# Shaping a minibinder for a DUF1492 protein

The target is a DUF1492 domain-containing protein from Tissierellia: MNDKQLRKANFKLIELELYCYHENKRELELLRESIVEDTVYQEVSVQSGSTSDITANKAIKLVSSKEILELERRIRGIEEALNIIKLDEEKYRLLKMKYFERKYTDRWIWRELNISDRTFYRWRREIIEVAGSRLGWRV

The starting design is a helical minibinder of 67 residues: MSEADEDFNELLDLIDEYLDEFLSGEFKRHRKEFARLYRAWQKNPNEEVAEEIRELIKEVKKLIKKK

The site is mostly helical. The target's Ala9, Leu13, Leu16, Tyr19 and Cys20 form a largely nonpolar strip, with Met1 and Gln5 at one end and the acidic Glu23, Glu27 and Glu67 at the other. The binder meets it with three helices.

All structures here are computed, so read each binding effect as a prediction, not a measurement. Each round makes replacements in the binder, starting from the best design so far, and only improvements carry forward.

## The nonpolar strip

How does F22L with Y38R look for binding? Poor: predicted binding deteriorates. In the binder's second helix, Phe22 rests against target Leu16, a contact the smaller leucine fails to hold. In the third helix, Arg38 keeps the tyrosine's hydrogen bond to target Asn10 and its contact with Leu13, but trades Ala9 for Trp137. The loss of either ring could be responsible.

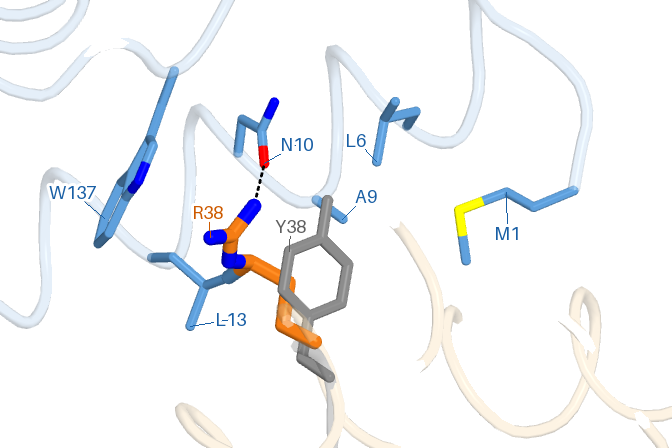
Y38R near target Ala9, Asn10, Leu13 and Trp137, with the old side chain gray, the new one orange and target residues blue. The close-ups each come from a single predicted structure, whose polar contacts are dashed; only those that persist from model to model count as bonds in the text.

Could F34L boost the binder's affinity? Yes, the predicted boost is large, and the replacement is kept. Phe34, in the third helix, touches target Leu13 and Leu16, while leucine reaches only Leu13. However, binder Phe8 now meets target Leu13, binder Ile15 meets Leu16, and binder Tyr38 meets Trp137. The smaller side chain may let its neighbors settle onto the target, outweighing polar links lost from the first helix.

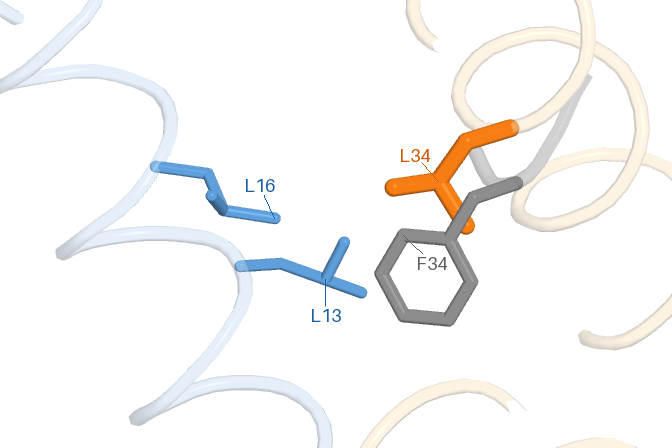
F34L beside target Leu13 and Leu16.

Is a variant with N9F and L23I likely to gain or lose affinity? Likely neither, so the pair is set aside. In the first helix, Phe9 extends the asparagine's contact with target Gln5 to Lys8 and Ala9. In the second, Ile23 retains target Tyr19 and Arg102 and adds Cys20, while binder Arg31 loses its salt bridge to target Glu23. Gains and losses may cancel.

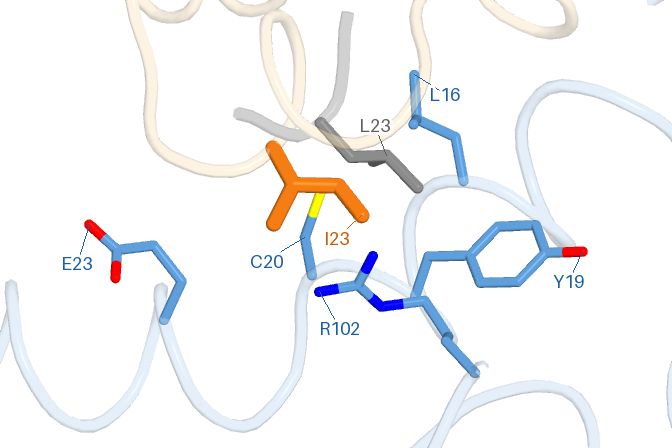
L23I among target Tyr19, Cys20, Glu23 and Arg102.

With L23I alone, does the binder attach better than before? No, it is predicted to attach far less well. Isoleucine again adds target Cys20, and binder Arg31 again parts from Glu23. Branching close to the backbone may fit this spot poorly. The comparison also suggests that N9F offsets this cost in the previous round.

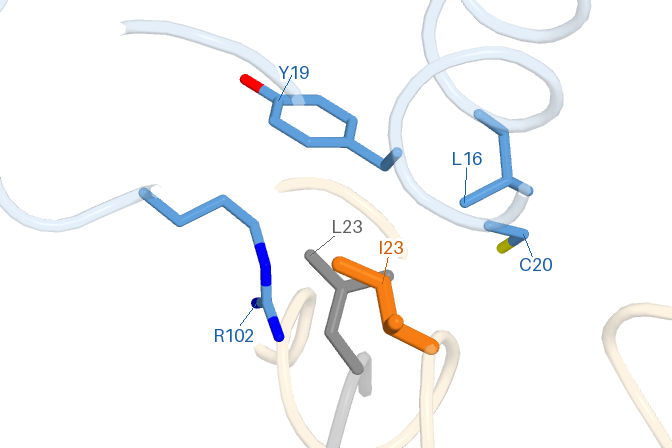
L23I with target Leu16, Tyr19, Cys20 and Arg102.

What's the likely effect of D5H, L12Y and A35Q together? Likely a large loss in binding. Binder His5 stays against target Gln5, and Gln35 gains a hydrogen bond to target Glu17 and contact with Arg74. But where binder Leu12 covers target Ala9 and Leu13, tyrosine touches Ala9 and Lys12, and binder Phe8 leaves the strip. An oversized residue at 12 is a plausible cause, though the three replacements are not separated.

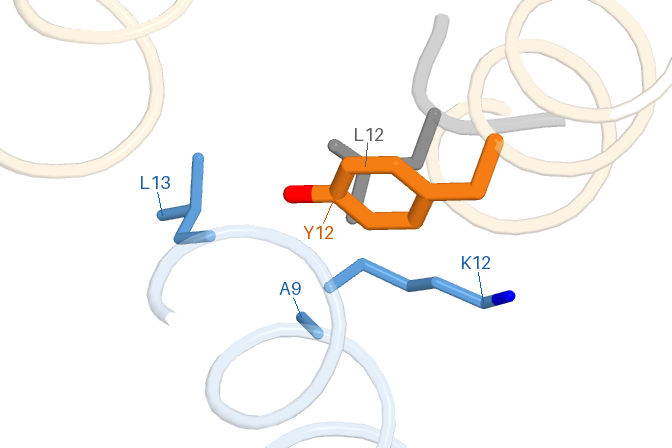
L12Y beside target Ala9, Lys12 and Leu13.

## The acidic edge and the target's N-terminal end

Weaker or stronger: the binder with F8M and R39K? Neither, by prediction. Methionine gives up the contacts of binder Phe8 with target Ala9 and Leu13, while Lys39 preserves the arginine's salt bridge from the third helix to target Glu70. The ring at position 8 seems dispensable.

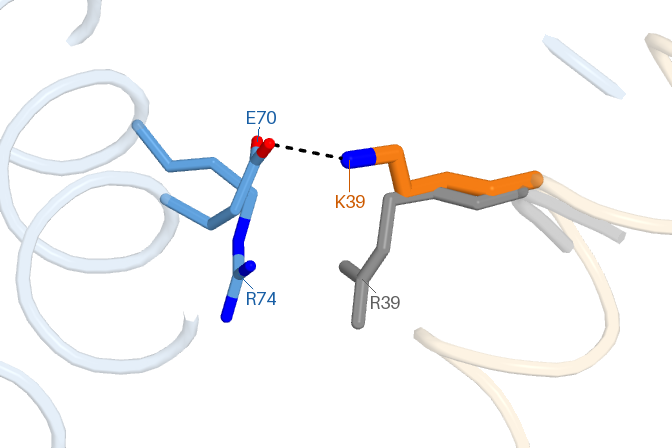
R39K near target Glu70 and Arg74.

How does K32R look for binding? Very poor: modeled binding falls sharply. This third-helix position keeps its salt bridge to target Glu27 and now leans on Glu67. Elsewhere, binder Met1, Phe8 and Tyr38 lose contact with target Gln5, Ala9 and Trp137, respectively. The charge is unchanged, so arginine's bulkier tip may be shifting how the binder sits.

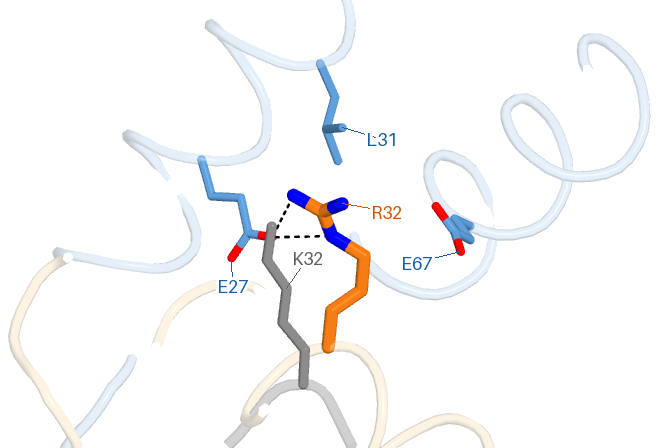
K32R with target Glu27, Leu31 and Glu67.

Could N9F with A35V strengthen binding? Yes, it likely does, and both carry forward. Binder Phe9 lies across target Gln5 and Ala9, where asparagine reaches only Gln5. In the third helix, Ala35 has no lasting partner, but valine reaches target Arg74. Both add nonpolar surface to the interface, and either or both may supply the gain.

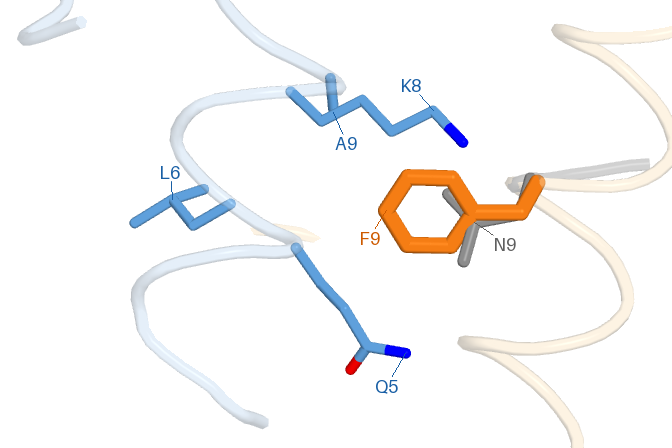
N9F near target Gln5, Leu6, Lys8 and Ala9.

Is affinity likely to rise or fall with K32R and W41Y? It is likely to fall. Binder Lys32 now bridges both target Glu27 and Glu67, whereas arginine holds only Glu27. Further along the third helix, Trp41 covers target Met1, Leu6 and Ala9, and tyrosine holds none of them. Since K32R is unfavorable alone in an earlier round, the share due to the smaller ring is unclear.

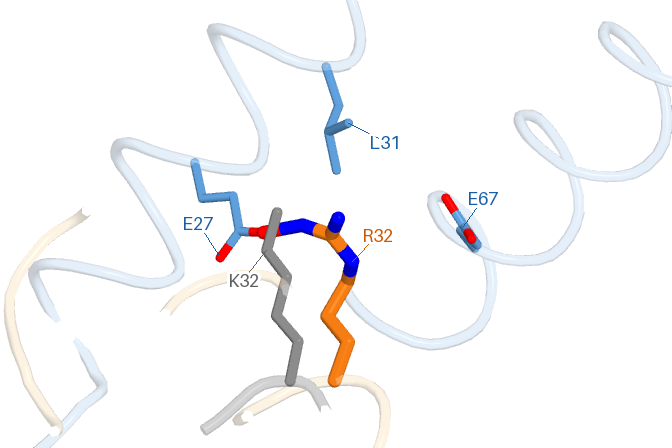
K32R beside target Glu27, Leu31 and Glu67.

After K28G, does the binder attach more firmly? No, it is expected to attach less well. Glycine removes the salt bridge between binder Lys28 and target Glu27, with no other contact changing. That charge pair probably matters, and glycine's flexibility may also loosen the third helix.

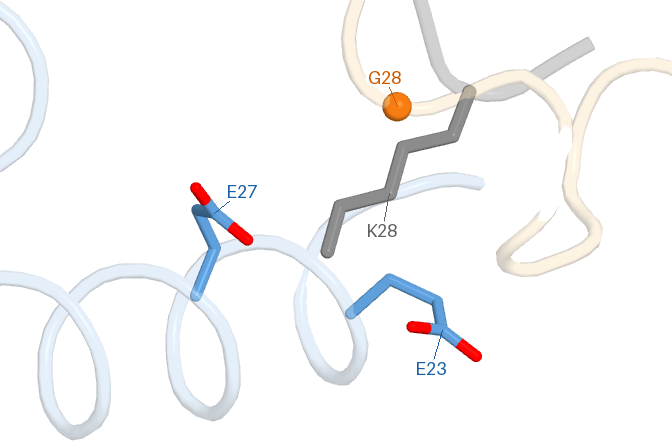
K28G near target Glu23 and Glu27.

## Polar contacts beside the strip

What should we expect from R31Y with Q42Y? A large predicted loss in binding. Binder Tyr31 exchanges the arginine's salt bridge to target Glu23 for hydrogen bonds to Glu17 and Asn24 and contact with Cys20. Along the same helix, Tyr42 settles on target Leu6, which glutamine only grazes, while binder Trp41 loses target Met1 and Ala9. The new contacts apparently cannot repay the lost charge pair and packing.

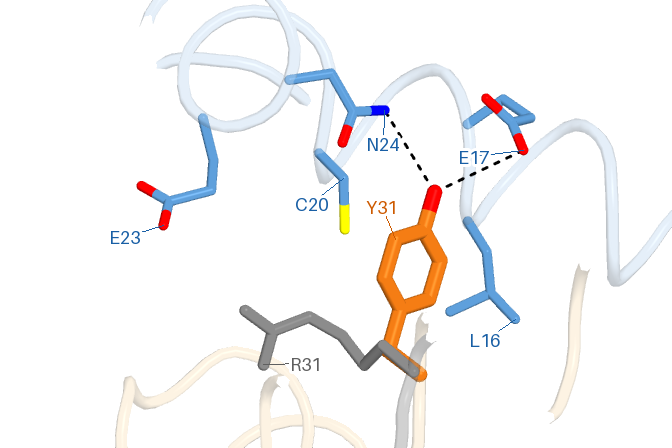
R31Y among target Glu17, Cys20, Glu23 and Asn24.

Is the binder weaker or stronger with D13A? Neither: computed binding holds level, so Asp13 stays. In this comparison, neither aspartate nor alanine at this first-helix position has a consistent target partner, which fits the neutral result.

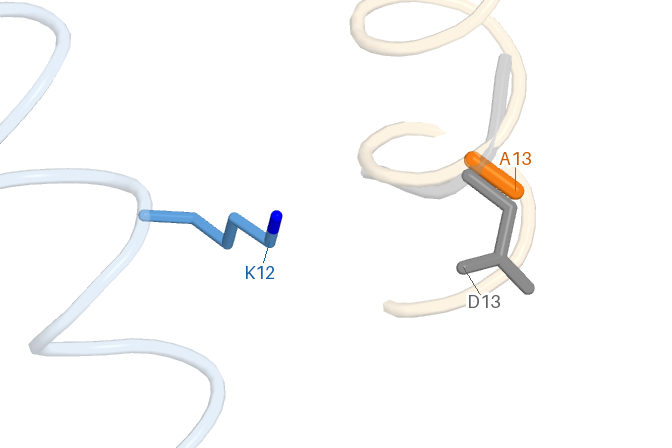
D13A near target Lys12.

How do F8M, R39E and E52Q look together? Promising: predicted binding improves, and all three are kept. Reversing the charge at binder position 39 moves its salt bridge from target Glu70 to Arg73, although Glu70 remains close enough to repel. Binder Tyr38 and Gln42 also gain hydrogen bonds to target Asn10. Binder Met8 gives up only glancing contacts, and position 52, in the fourth helix, engages the target neither before nor after. The rearranged polar contacts may explain the gain, but no single replacement can claim it.

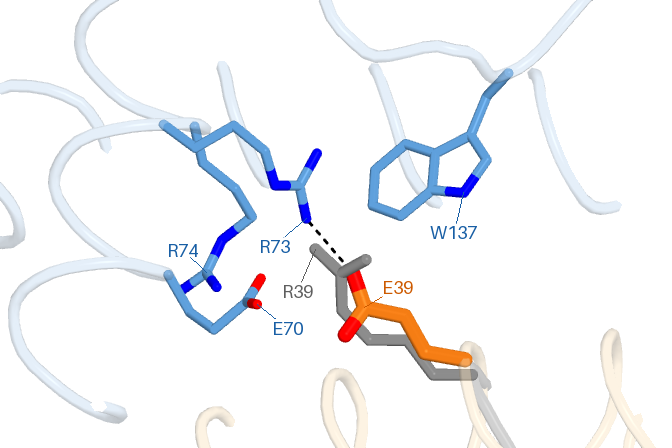
R39E with target Glu70, Arg73, Arg74 and Trp137.

Could Q42V raise affinity? No, binding likely stays level. Valine cannot make the hydrogen bonds of binder Gln42 to target Asn10 and Trp137, and it only brushes Leu6. New contacts elsewhere, including a salt bridge from binder Asp16 to target Lys12, may compensate.

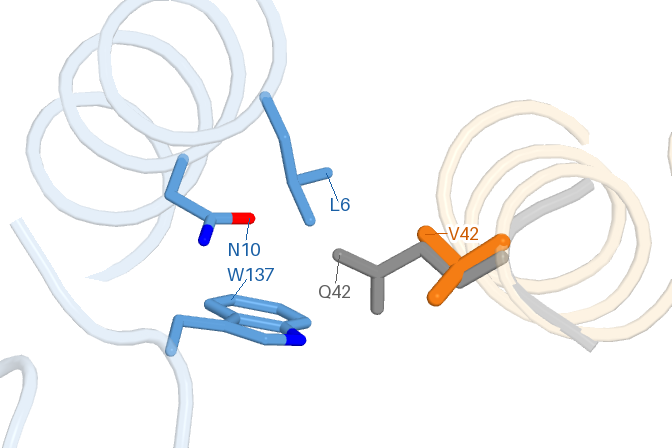
Q42V beside target Leu6, Asn10 and Trp137.

## Packing along the length of the site

Would L12S gain or lose affinity? It is predicted to lose a great deal. Binder Leu12 covers target Ala9 and Leu13, while the small, polar serine scarcely reaches Lys12. Binder Phe9 also slips off Ala9. Taken with the earlier tyrosine variant, this suggests that position 12 needs a medium-sized nonpolar side chain.

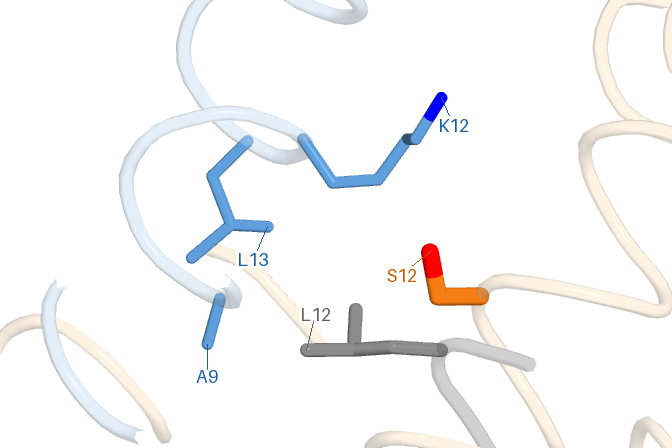
L12S near target Ala9, Lys12 and Leu13.

Does the binder hold on better with L23M and K28R? No, its modeled hold is far weaker. Binder Met23 keeps target Tyr19 and Arg102 and adds Cys20, and Arg28 keeps the salt bridge to target Glu27. The local contacts do not explain the drop, though binder Leu12 losing target Leu13 hints at a wider shift.

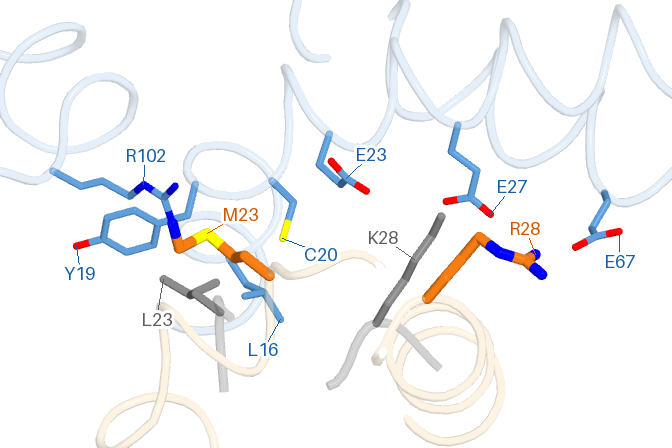
L23M and K28R with target Tyr19, Cys20, Glu27 and Arg102.

What's the likely effect of F9W, V35T and W41F? Likely a steep loss in binding. Binder Trp9 adds target Lys8 to the phenylalanine's contacts. Binder Thr35 still touches target Arg74, but with a hydroxyl in place of a methyl, and Phe41 keeps target Met1 while losing Leu6. Poorer nonpolar coverage at 35 and 41 could be the cause, as could the extra bulk at 9.

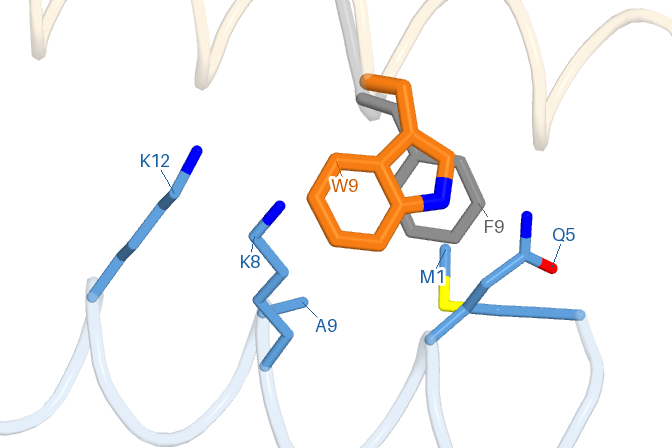
F9W among target Met1, Gln5, Lys8 and Ala9.

Weaker or stronger: the binder with L19F and L23K? Much weaker, by prediction. In the second helix, Phe19 adds target Leu16 to the leucine's contact with Tyr19, but binder Ile15 loses Leu16 and binder Leu12 loses Leu13. Binder Lys23 still touches target Tyr19, trading its packing against Arg102 for a backbone hydrogen bond. The ring may crowd its neighbors, and a positive charge probably sits poorly beside that arginine.

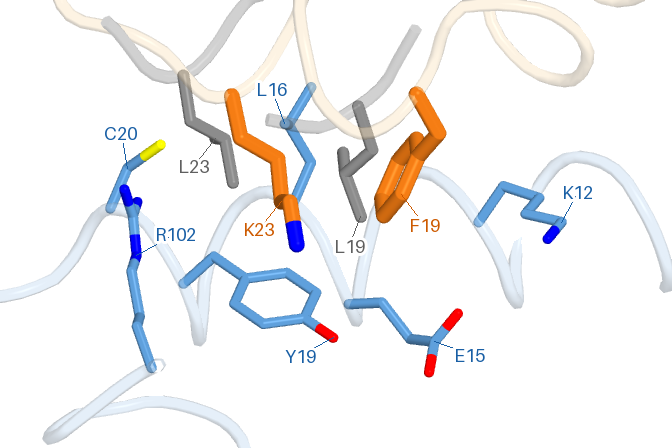
L19F and L23K near target Leu16, Tyr19, Cys20 and Arg102.

## The whole interface

The best design overall carries F8M, N9F, F34L, A35V, R39E and E52Q. It is predicted to bind far better than the start, and its interface is modeled with confidence.

Its sequence is: MSEADEDMFELLDLIDEYLDEFLSGEFKRHRKELVRLYEAWQKNPNEEVAEQIRELIKEVKKLIKKK

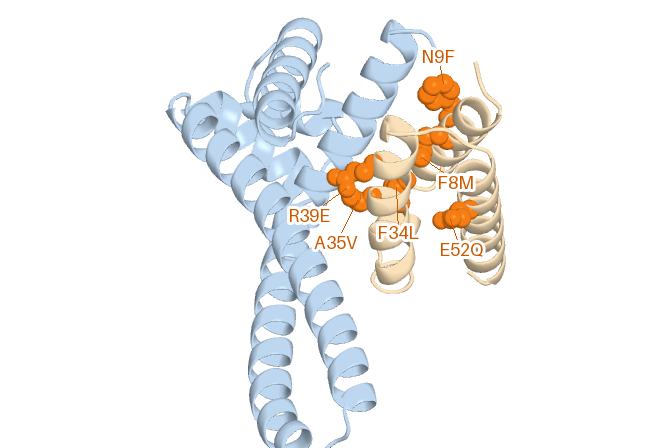
The final complex, with the target pale blue, the binder pale orange and side chains that differ from the start as orange spheres.

Along the target's nonpolar strip, the predictions favor a close fit over added bulk. That means leucines at binder positions 12, 19 and 23, with Ile15 and Phe22 against target Leu16. Single replacements give the clearest support for Leu12, Leu23 and leucine over phenylalanine at 34, which seems to help by making room.

Toward the target's N-terminus, the favored binder has aromatic side chains at Phe9, Tyr38 and Trp41, although these are only ever changed alongside other positions. At the acidic edge it places Lys28, Arg31 and Lys32 against target Glu23, Glu27 and Glu67, while its Val35 and Glu39 meet target Arg74 and Arg73. Binder positions 8, 13 and 42 each tolerate a replacement.

The predictions argue against serine at 12, isoleucine at 23, glycine at 28 and arginine at 32. Even a conservative swap that adds a local contact can lower predicted affinity here, so judge each replacement by what happens across the whole interface.